Nanobody variants against a Planctomycetaceae RNase III inhibitor

Target, an RNase III inhibitor from Planctomycetaceae (possibly one domain): MNLKLKFIHGDILDQPAEGLVCSGNVYLNMSGGVNGALLVRGGEALQRQLHQYLRDEGLKFVPPGYVMEIGPEPFAFRSIVYSVAIDGWYDSNIALAAETLTSALSIIKSRGCTSVNIPALATGYGKLSKQDFGVALRRVLSAREWGFELVNVVERNAYGLEEIQEGYRGEQE

Starting nanobody, numbered sequentially along the chain: QLQLVESGGGLVQAGGSMRLSCAASRNIDDAPFGWHRQAPGKQRELVAKILGSWTGYADSVKGRFTISRDNTKNTVYLQMNSLKVEDTAVYYCAALPPGSFYEYWGQGTQVTVSS

Backbone model:
Amino acid sequence: MNLKLKFIHGDILDQPAEGLVCSGNVYLNMSGGVNGALLVRGGEALQRQLHQYLRDEGLKFVPPGYVMEIGPEPFAFRSIVYSVAIDGWYDSNIALAAETLTSALSIIKSRGCTSVNIPALATGYGKLSKQDFGVALRRVLSAREWGFELVNVVERNAYGLEEIQEGYRGEQE
Amino acid sequence: QLQLVESGGGLVQAGGSMRLSCAASRNIDDAPFGWHRQAPGKQRELVAKILGSWTGYADSVKGRFTISRDNTKNTVYLQMNSLKVEDTAVYYCAALPPGSFYEYWGQGTQVTVSS
């Protein structure tokens, strides 16, 4: 099976797919970007689920690299994975982004998903460049055969999408 | 408001050791802390950071410096071993409490490593 990899300028919630990766932080707060769009579209229960998890575990925060499946209701996705690709300083790097995305995709695959929407992790409030996310994405997708039929990498900013693609292609300089 | 006060700096010979302390004015157990330094004529650079048990270090100090935290004293430490002349700098403590949009910084402490 050949993977179809698409780089899409648009809203990640408007792209049909079975799985959704969304950005997170160590405090499990939903804020702007993908999380903001989820909240506007009735995703308040997702925020409650995340904070209830912290309360149930007696935690103030989770480690960088942590992933957690949430929802998916009221959304049409089969699986939504909240993915913490930054530390408490909002710092990240290619290795952390790649590790986190790997963990998120493993959960999505375990749910039988054959398609997934991926945002540029760690590049909103996070300090990772979109080019470096592209490098991390290439590392993740080339490291194993995931069995996805479709991967949509979705970015709302056209210039940002170009940066992701530059990093993905492995530009030398 | 959060106030950070560094102490423990001074003059030390190359190869020596020194421990810096950063005392916070209130309990912020869930905040990341970091040590930065600025040598004369250079930009400020991260040296070490900590949140809970997770730490990070600049490549130039890995294996020589250790960041640690005592939450009962609201204090973060930087243990500096095998000091080199190039470690000479003003060292700043910084924190980013949850929900804050601004980093809090101490006023800095001078570390001078002589040969």

All structures and effects on binding are computed predictions, not measurements.

Trial 1. The model says G34→Y + A95→F + L96→T + E103→M greatly weakens the interface relative to the starting design. All four original residues contact target W89, G34 and A95 only marginally, and L96 also meets target Y90. The variant has no reliable binding pose, perhaps because two new rings crowd the tryptophan while threonine covers less of it.

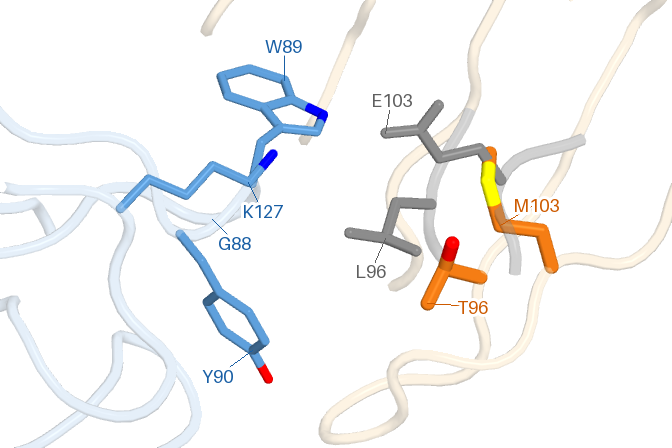
L96→T + E103→M near target W89 and Y90, with old side chains gray, new ones orange and target residues blue. These views use one predicted model apiece and draw its polar contacts as dashes; the description keeps to bonds found in a majority of the models.

Trial 2. Introducing D30→F + W54→M + A95→M + L96→Y sharply decreases predicted affinity. In the running best, D30 in CDR1 makes a backbone hydrogen bond to target Y27, W54 in CDR2 lies along target residues F61 to P64, and L96 in CDR3 rests against target W89 and Y90. The variant cannot be placed with confidence, and with all three loops altered the cause is unresolved.

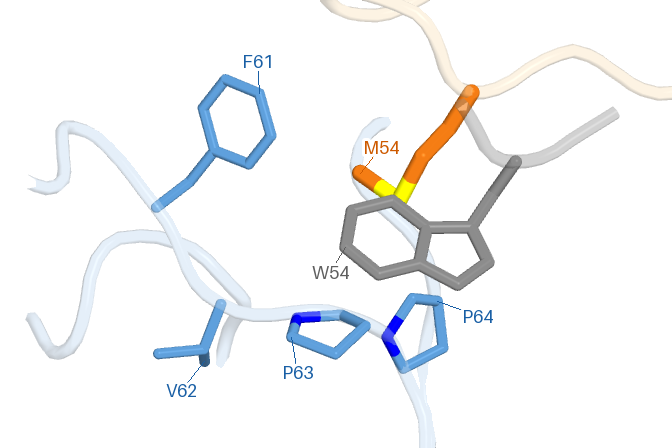
W54→M beside target F61, V62, P63 and P64.

Trial 3. D30→S + G34→F + K49→D + L51→I is predicted to give a much looser binder than the running best. In CDR2, K49 forms salt bridges with target D87 and D91, and L51 touches target F61. Aspartate at 49 would face two like charges, which may contribute to the lack of a dependable pose.

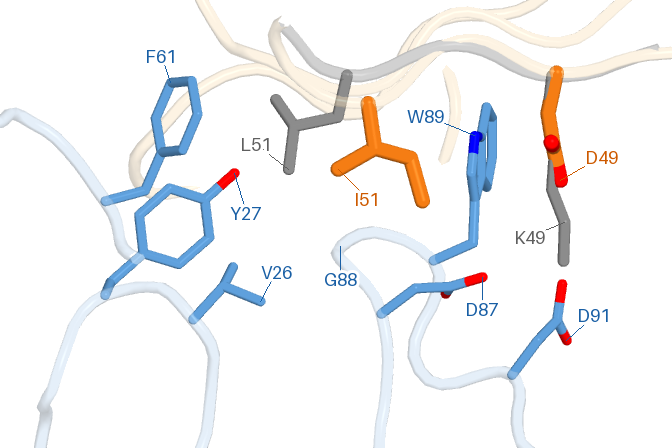
L51→I + K49→D laid onto the earlier pose, with target F61, D87, W89 and D91.

Trial 4. In the model, F33→W + L51→V + A94→Y weakens the interface severely. Originally, F33 makes a backbone hydrogen bond to target W89, and the methyl group of A94 sits against the same residue. Larger rings may not fit there, and valine shortens the reach toward target F61, but the variant's placement is too uncertain to check either idea.

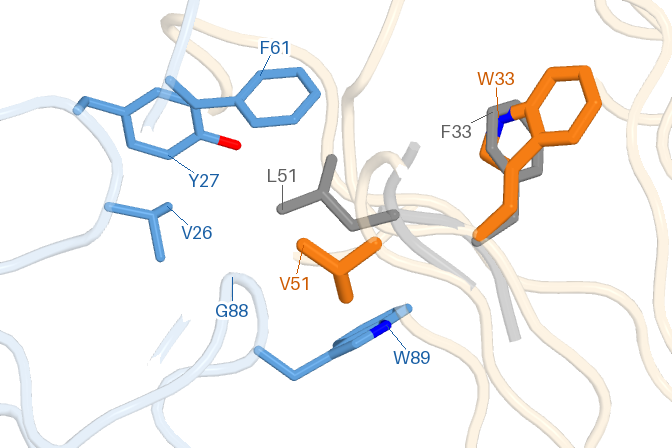
L51→V + F33→W laid onto the earlier pose, with target V26, F61 and W89.

Trial 5. Introducing K49→V + L51→V greatly lowers computed affinity. Valine can neither pair with target D87 and D91 as K49 does nor extend as far as L51 toward target F61. No convincing complex forms in the model, suggesting that at least one of these CDR2 side chains is important.

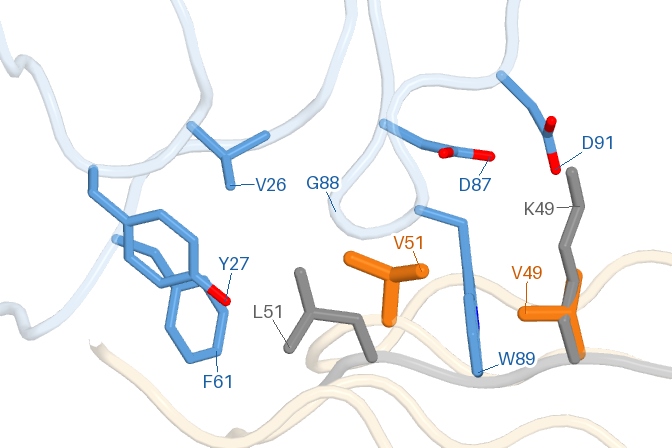
L51→V + K49→V laid onto the earlier pose, with target F61, D87 and D91.

Trial 6. A31→F + K49→W + E103→W is expected to make binding far looser. A31 only grazes target Y27, whereas K49 and E103 both lie against target W89. The binder's position becomes uncertain, plausibly because the lysine's salt bridges are gone and two bulky rings compete for space around that tryptophan.

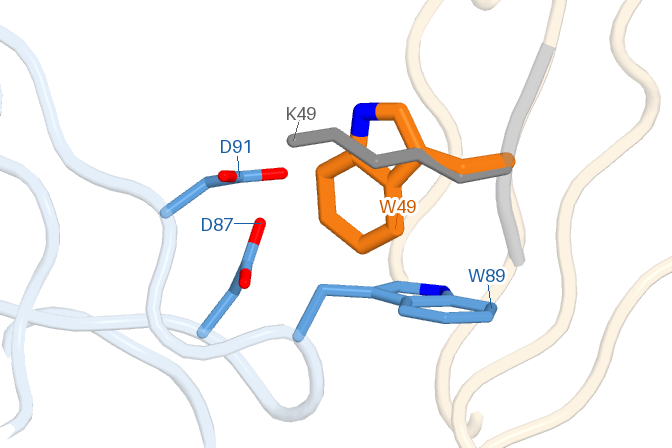
K49→W laid onto the earlier pose, with target D87, W89 and D91.

Trial 7. The model says G99→L greatly strengthens the interface. The CDR3 glycine has no stable target contact, while leucine reaches target Y27 and N29, probably burying more of the tyrosine ring. Binder S100 also gains a backbone hydrogen bond to target Y90, although F33 loses its bond to target W89 and W54 leaves target F61. This variant becomes the running best.

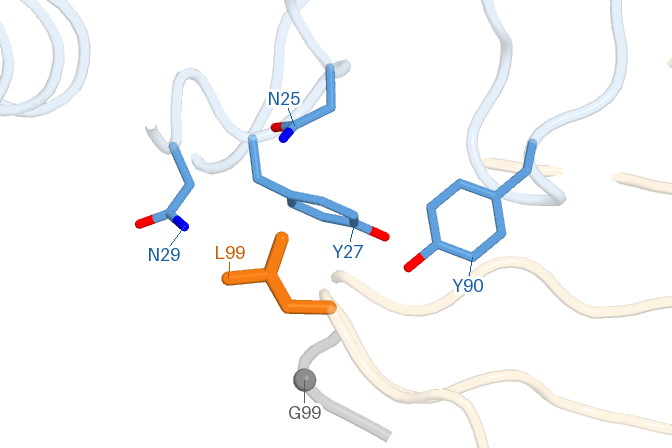
G99→L with target N25, Y27, N29 and Y90.

Trial 8. Introducing I28→F + L99→G + S100→T + F101→R decreases predicted affinity. Glycine gives up the leucine's packing against target Y27 and N29, and T100 lacks the backbone bond to target Y90. These losses appear to outweigh R101, which keeps contact with target Y125, hydrogen-bonds to its backbone and also reaches Y90. Binder position 28 makes no lasting contact either way.

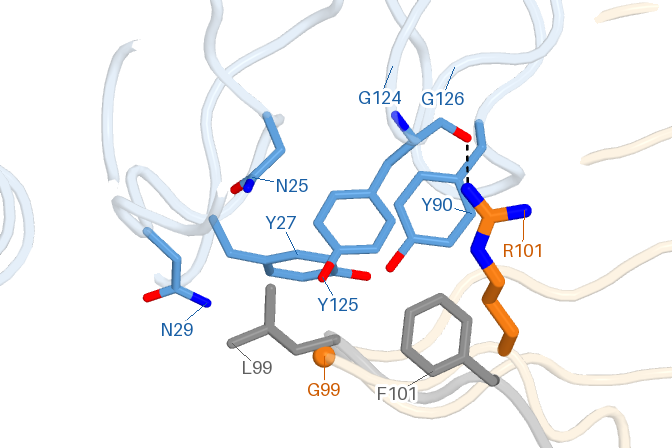
F101→R + L99→G with target Y27, N29, Y90 and Y125.

Trial 9. P32→Q + S100→F + E103→Y is predicted to loosen binding considerably. In the running best, P32 fits against target G88 and W89, S100 bonds to target Y90, and E103 adjoins target W89. Every replacement is larger, so crowding of this target loop may explain why no clear pose emerges.

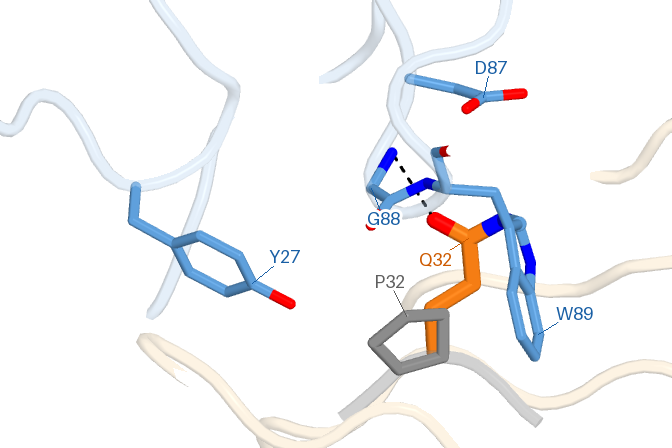
P32→Q with target Y27, D87, G88 and W89.

Trial 10. According to the model, F101→I weakens the interface. The phenylalanine in CDR3 leans on target Y125, whereas isoleucine holds no consistent contact, presumably because it is too short. Binder F33 regains its backbone hydrogen bond to target W89, but this does not compensate.

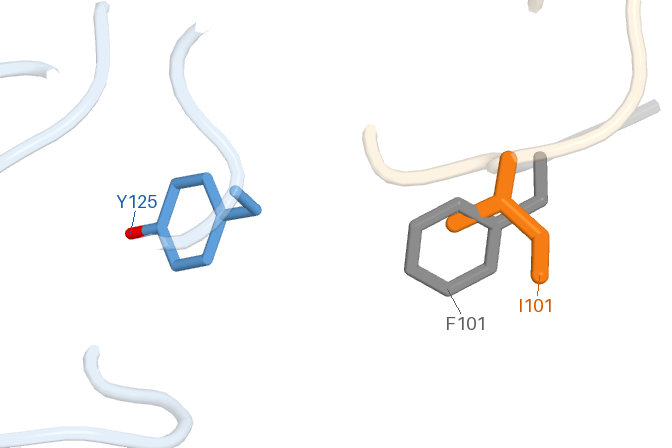
F101→I beside target Y125.

Trial 11. Introducing F33→M + E103→A increases predicted affinity. M33 makes a backbone hydrogen bond to target W89, which F33 only brushes, and binder L51 gains contact with target V26. A103 still meets target W89 while removing a charge beside its largely nonpolar ring. Either substitution could be responsible, and both are carried forward.

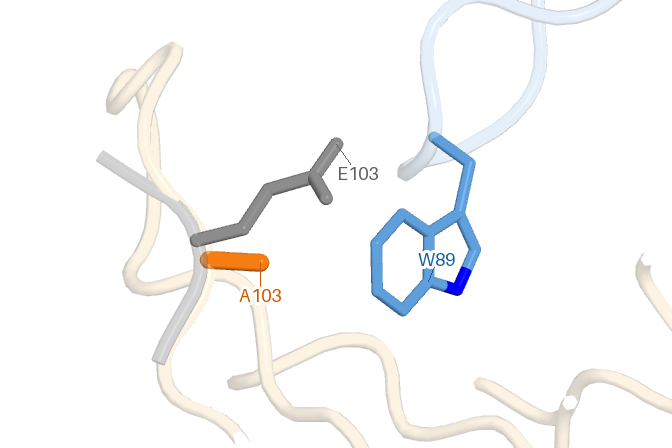
E103→A beside target W89.

Trial 12. P32→I is expected to make a much looser binder than the running best. Proline's compact ring sits against target G88 and W89, and this substitution alone leaves the complex poorly defined. Since glycine lets a partner approach the backbone closely, there is probably little room for a branched side chain.

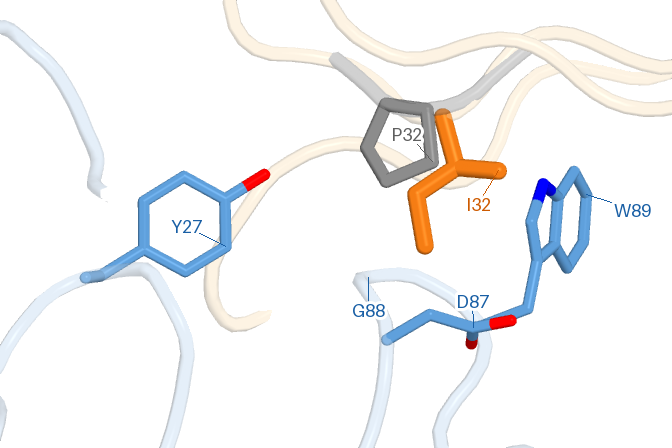
P32→I laid onto the earlier pose, with target G88 and W89.

Trial 13. The model says L51→I weakens the interface drastically. Leucine contacts target V26 and F61, but its isomer yields no trustworthy pose. Size and hydrophobicity hardly change, so branching next to the backbone is the likely problem. That would also fit trials 3 to 5, which place isoleucine or valine here.

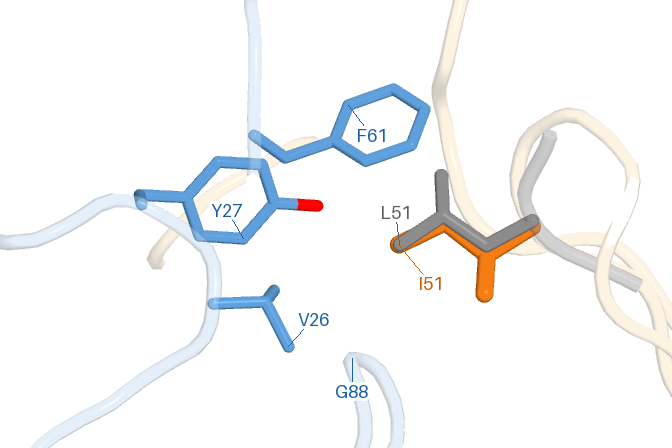
L51→I with target V26, Y27, F61 and G88.

Trial 14. Introducing L99→D sharply reduces computed affinity. Aspartate hydrogen-bonds to target N29 but gives up the leucine's packing against Y27 and N29. Elsewhere, binder D29 gains contact with target K60, and binder D30 loses target F61. One polar bond seems a poor exchange for nonpolar cover over an aromatic ring.

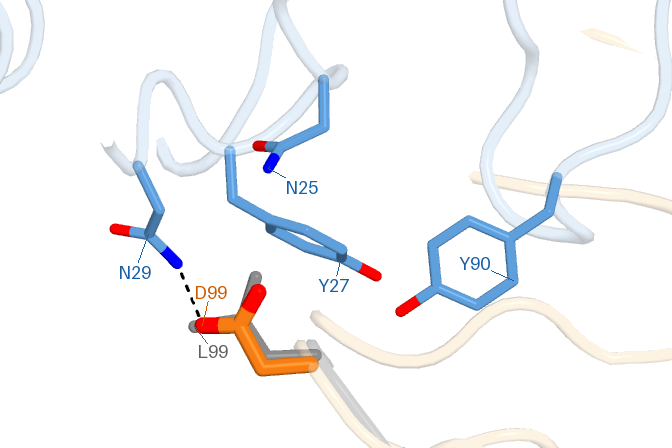
L99→D with target N25, Y27, N29 and Y90.

Trial 15. M33→F + L96→F + F101→M is predicted to bind far more loosely. The replaced residues supply a backbone bond to target W89 and packing against target W89, Y90 and Y125, and the variant has no well-defined placement. Earlier running bests accommodate F33, so suspicion falls more on the added bulk at 96 or the lost ring at 101.

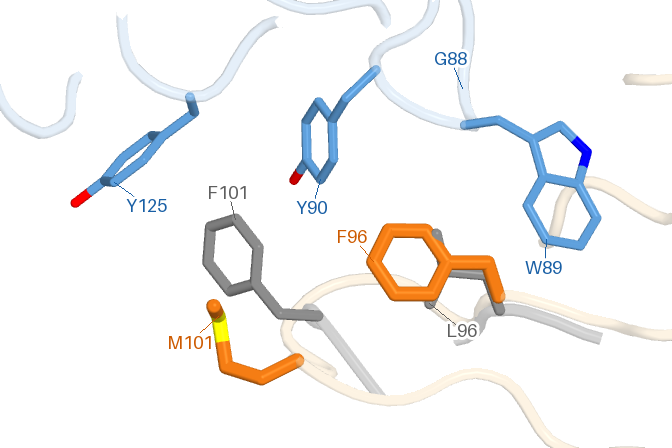
L96→F + F101→M with target W89, Y90 and Y125.

Trial 16. In the model, A31→F + P32→A + F101→R strengthens the interface. F31, like alanine, only skims target Y27. A32 preserves contact with target G88 and W89, consistent with a need for compactness, and R101 retains target Y125 but not Y90. These contacts do not explain the gain. All three substitutions enter the running best.

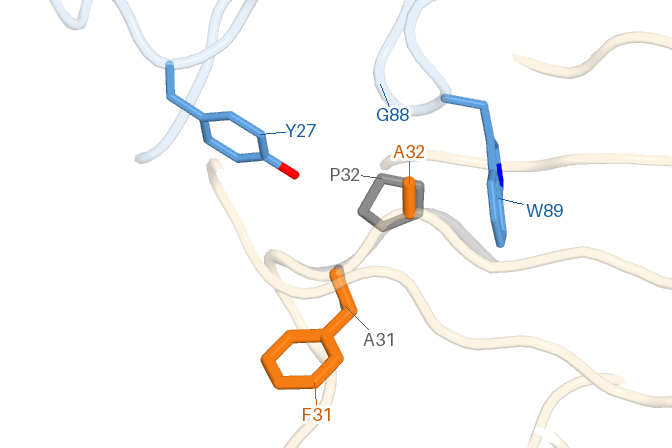
P32→A + A31→F with target Y27, G88 and W89.

Trial 17. Introducing F31→I + A103→L lowers predicted affinity. Position 31 remains marginal at target Y27, and L103 still meets target W89, now joined by binder H36. However, binder D30, L99 and R101 lose their packing against target F61, Y27 and Y125, respectively. The larger residue at 103 may shift the binder, although its effect is not isolated.

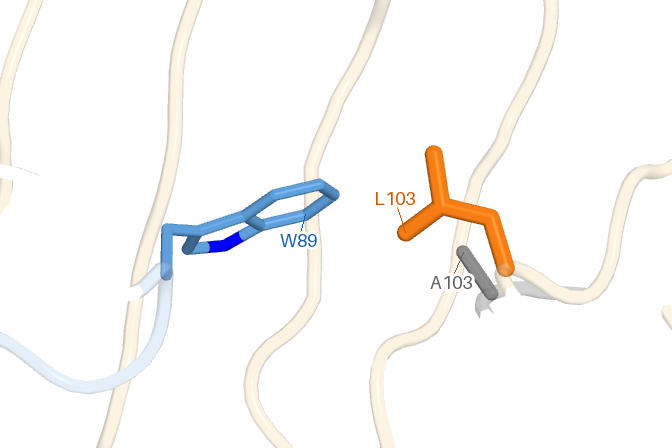
A103→L beside target W89.

Trial 18. A32→P + W54→Y + R101→F + Y102→I is expected to give a tighter binder than the running best. P32 keeps the contacts with target G88 and W89, Y54 keeps those with target P64 and D87, and position 102 still has no regular partner. F101 adds target Y90 to its Y125 contact, a possible but unproven source of the gain. All four substitutions are kept.

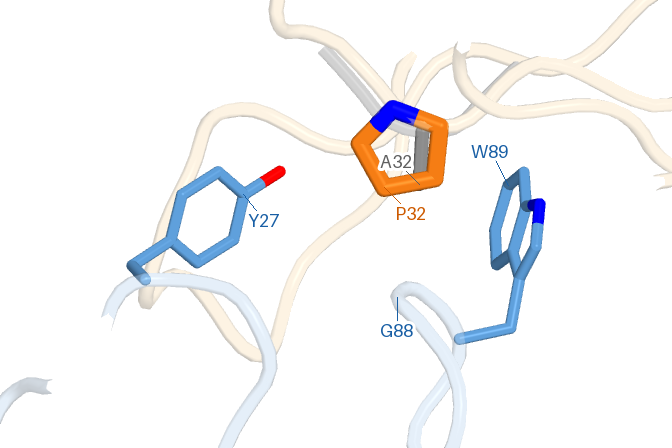
A32→P with target Y27, G88 and W89.

The trial 18 variant is the best overall and is predicted to bind far better than the start, from which it differs by A31→F + F33→M + W54→Y + G99→L + Y102→I + E103→A.

Final nanobody: QLQLVESGGGLVQAGGSMRLSCAASRNIDDFPMGWHRQAPGKQRELVAKILGSYTGYADSVKGRFTISRDNTKNTVYLQMNSLKVEDTAVYYCAALPPLSFIAYWGQGTQVTVSS

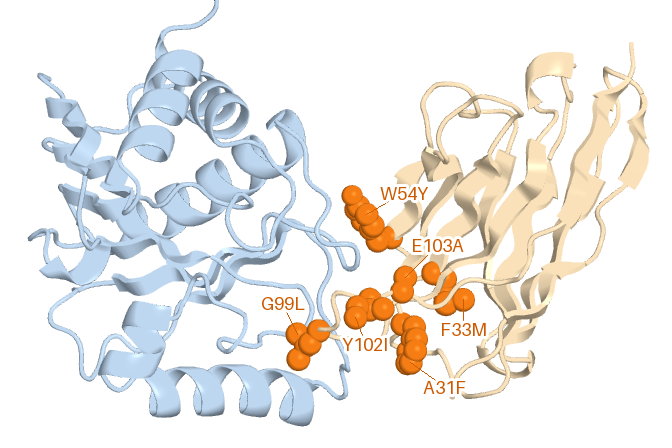
The final complex, with the target pale blue, the binder pale orange and side chains that differ from the start as orange spheres.

The predictions favor a binder that surrounds target W89 and covers the aromatic residues of neighboring loops. Binder P32, K49, A94, L96 and A103 enclose that tryptophan, and K49 also pairs with target D87 and D91. Binder D30, M33 and S100 add backbone hydrogen bonds to target Y27, W89 and Y90, respectively.

The clearest preferences in the binder are leucine at 99, against target Y27 and N29, and leucine at 51, against target V26 and F61. Position 32 suits compact proline or alanine, position 101 suits phenylalanine or arginine, both of which reach target Y125, and position 54 accepts tyrosine or tryptophan beside target P64.

The predictions disfavor glycine or aspartate at 99 and isoleucine at 32, 51 or 101, each tested alone. Replacing K49 or L96, or enlarging binder positions 34, 94, 95, 100 or 103, also looks unfavorable, although that evidence comes only from combined substitutions.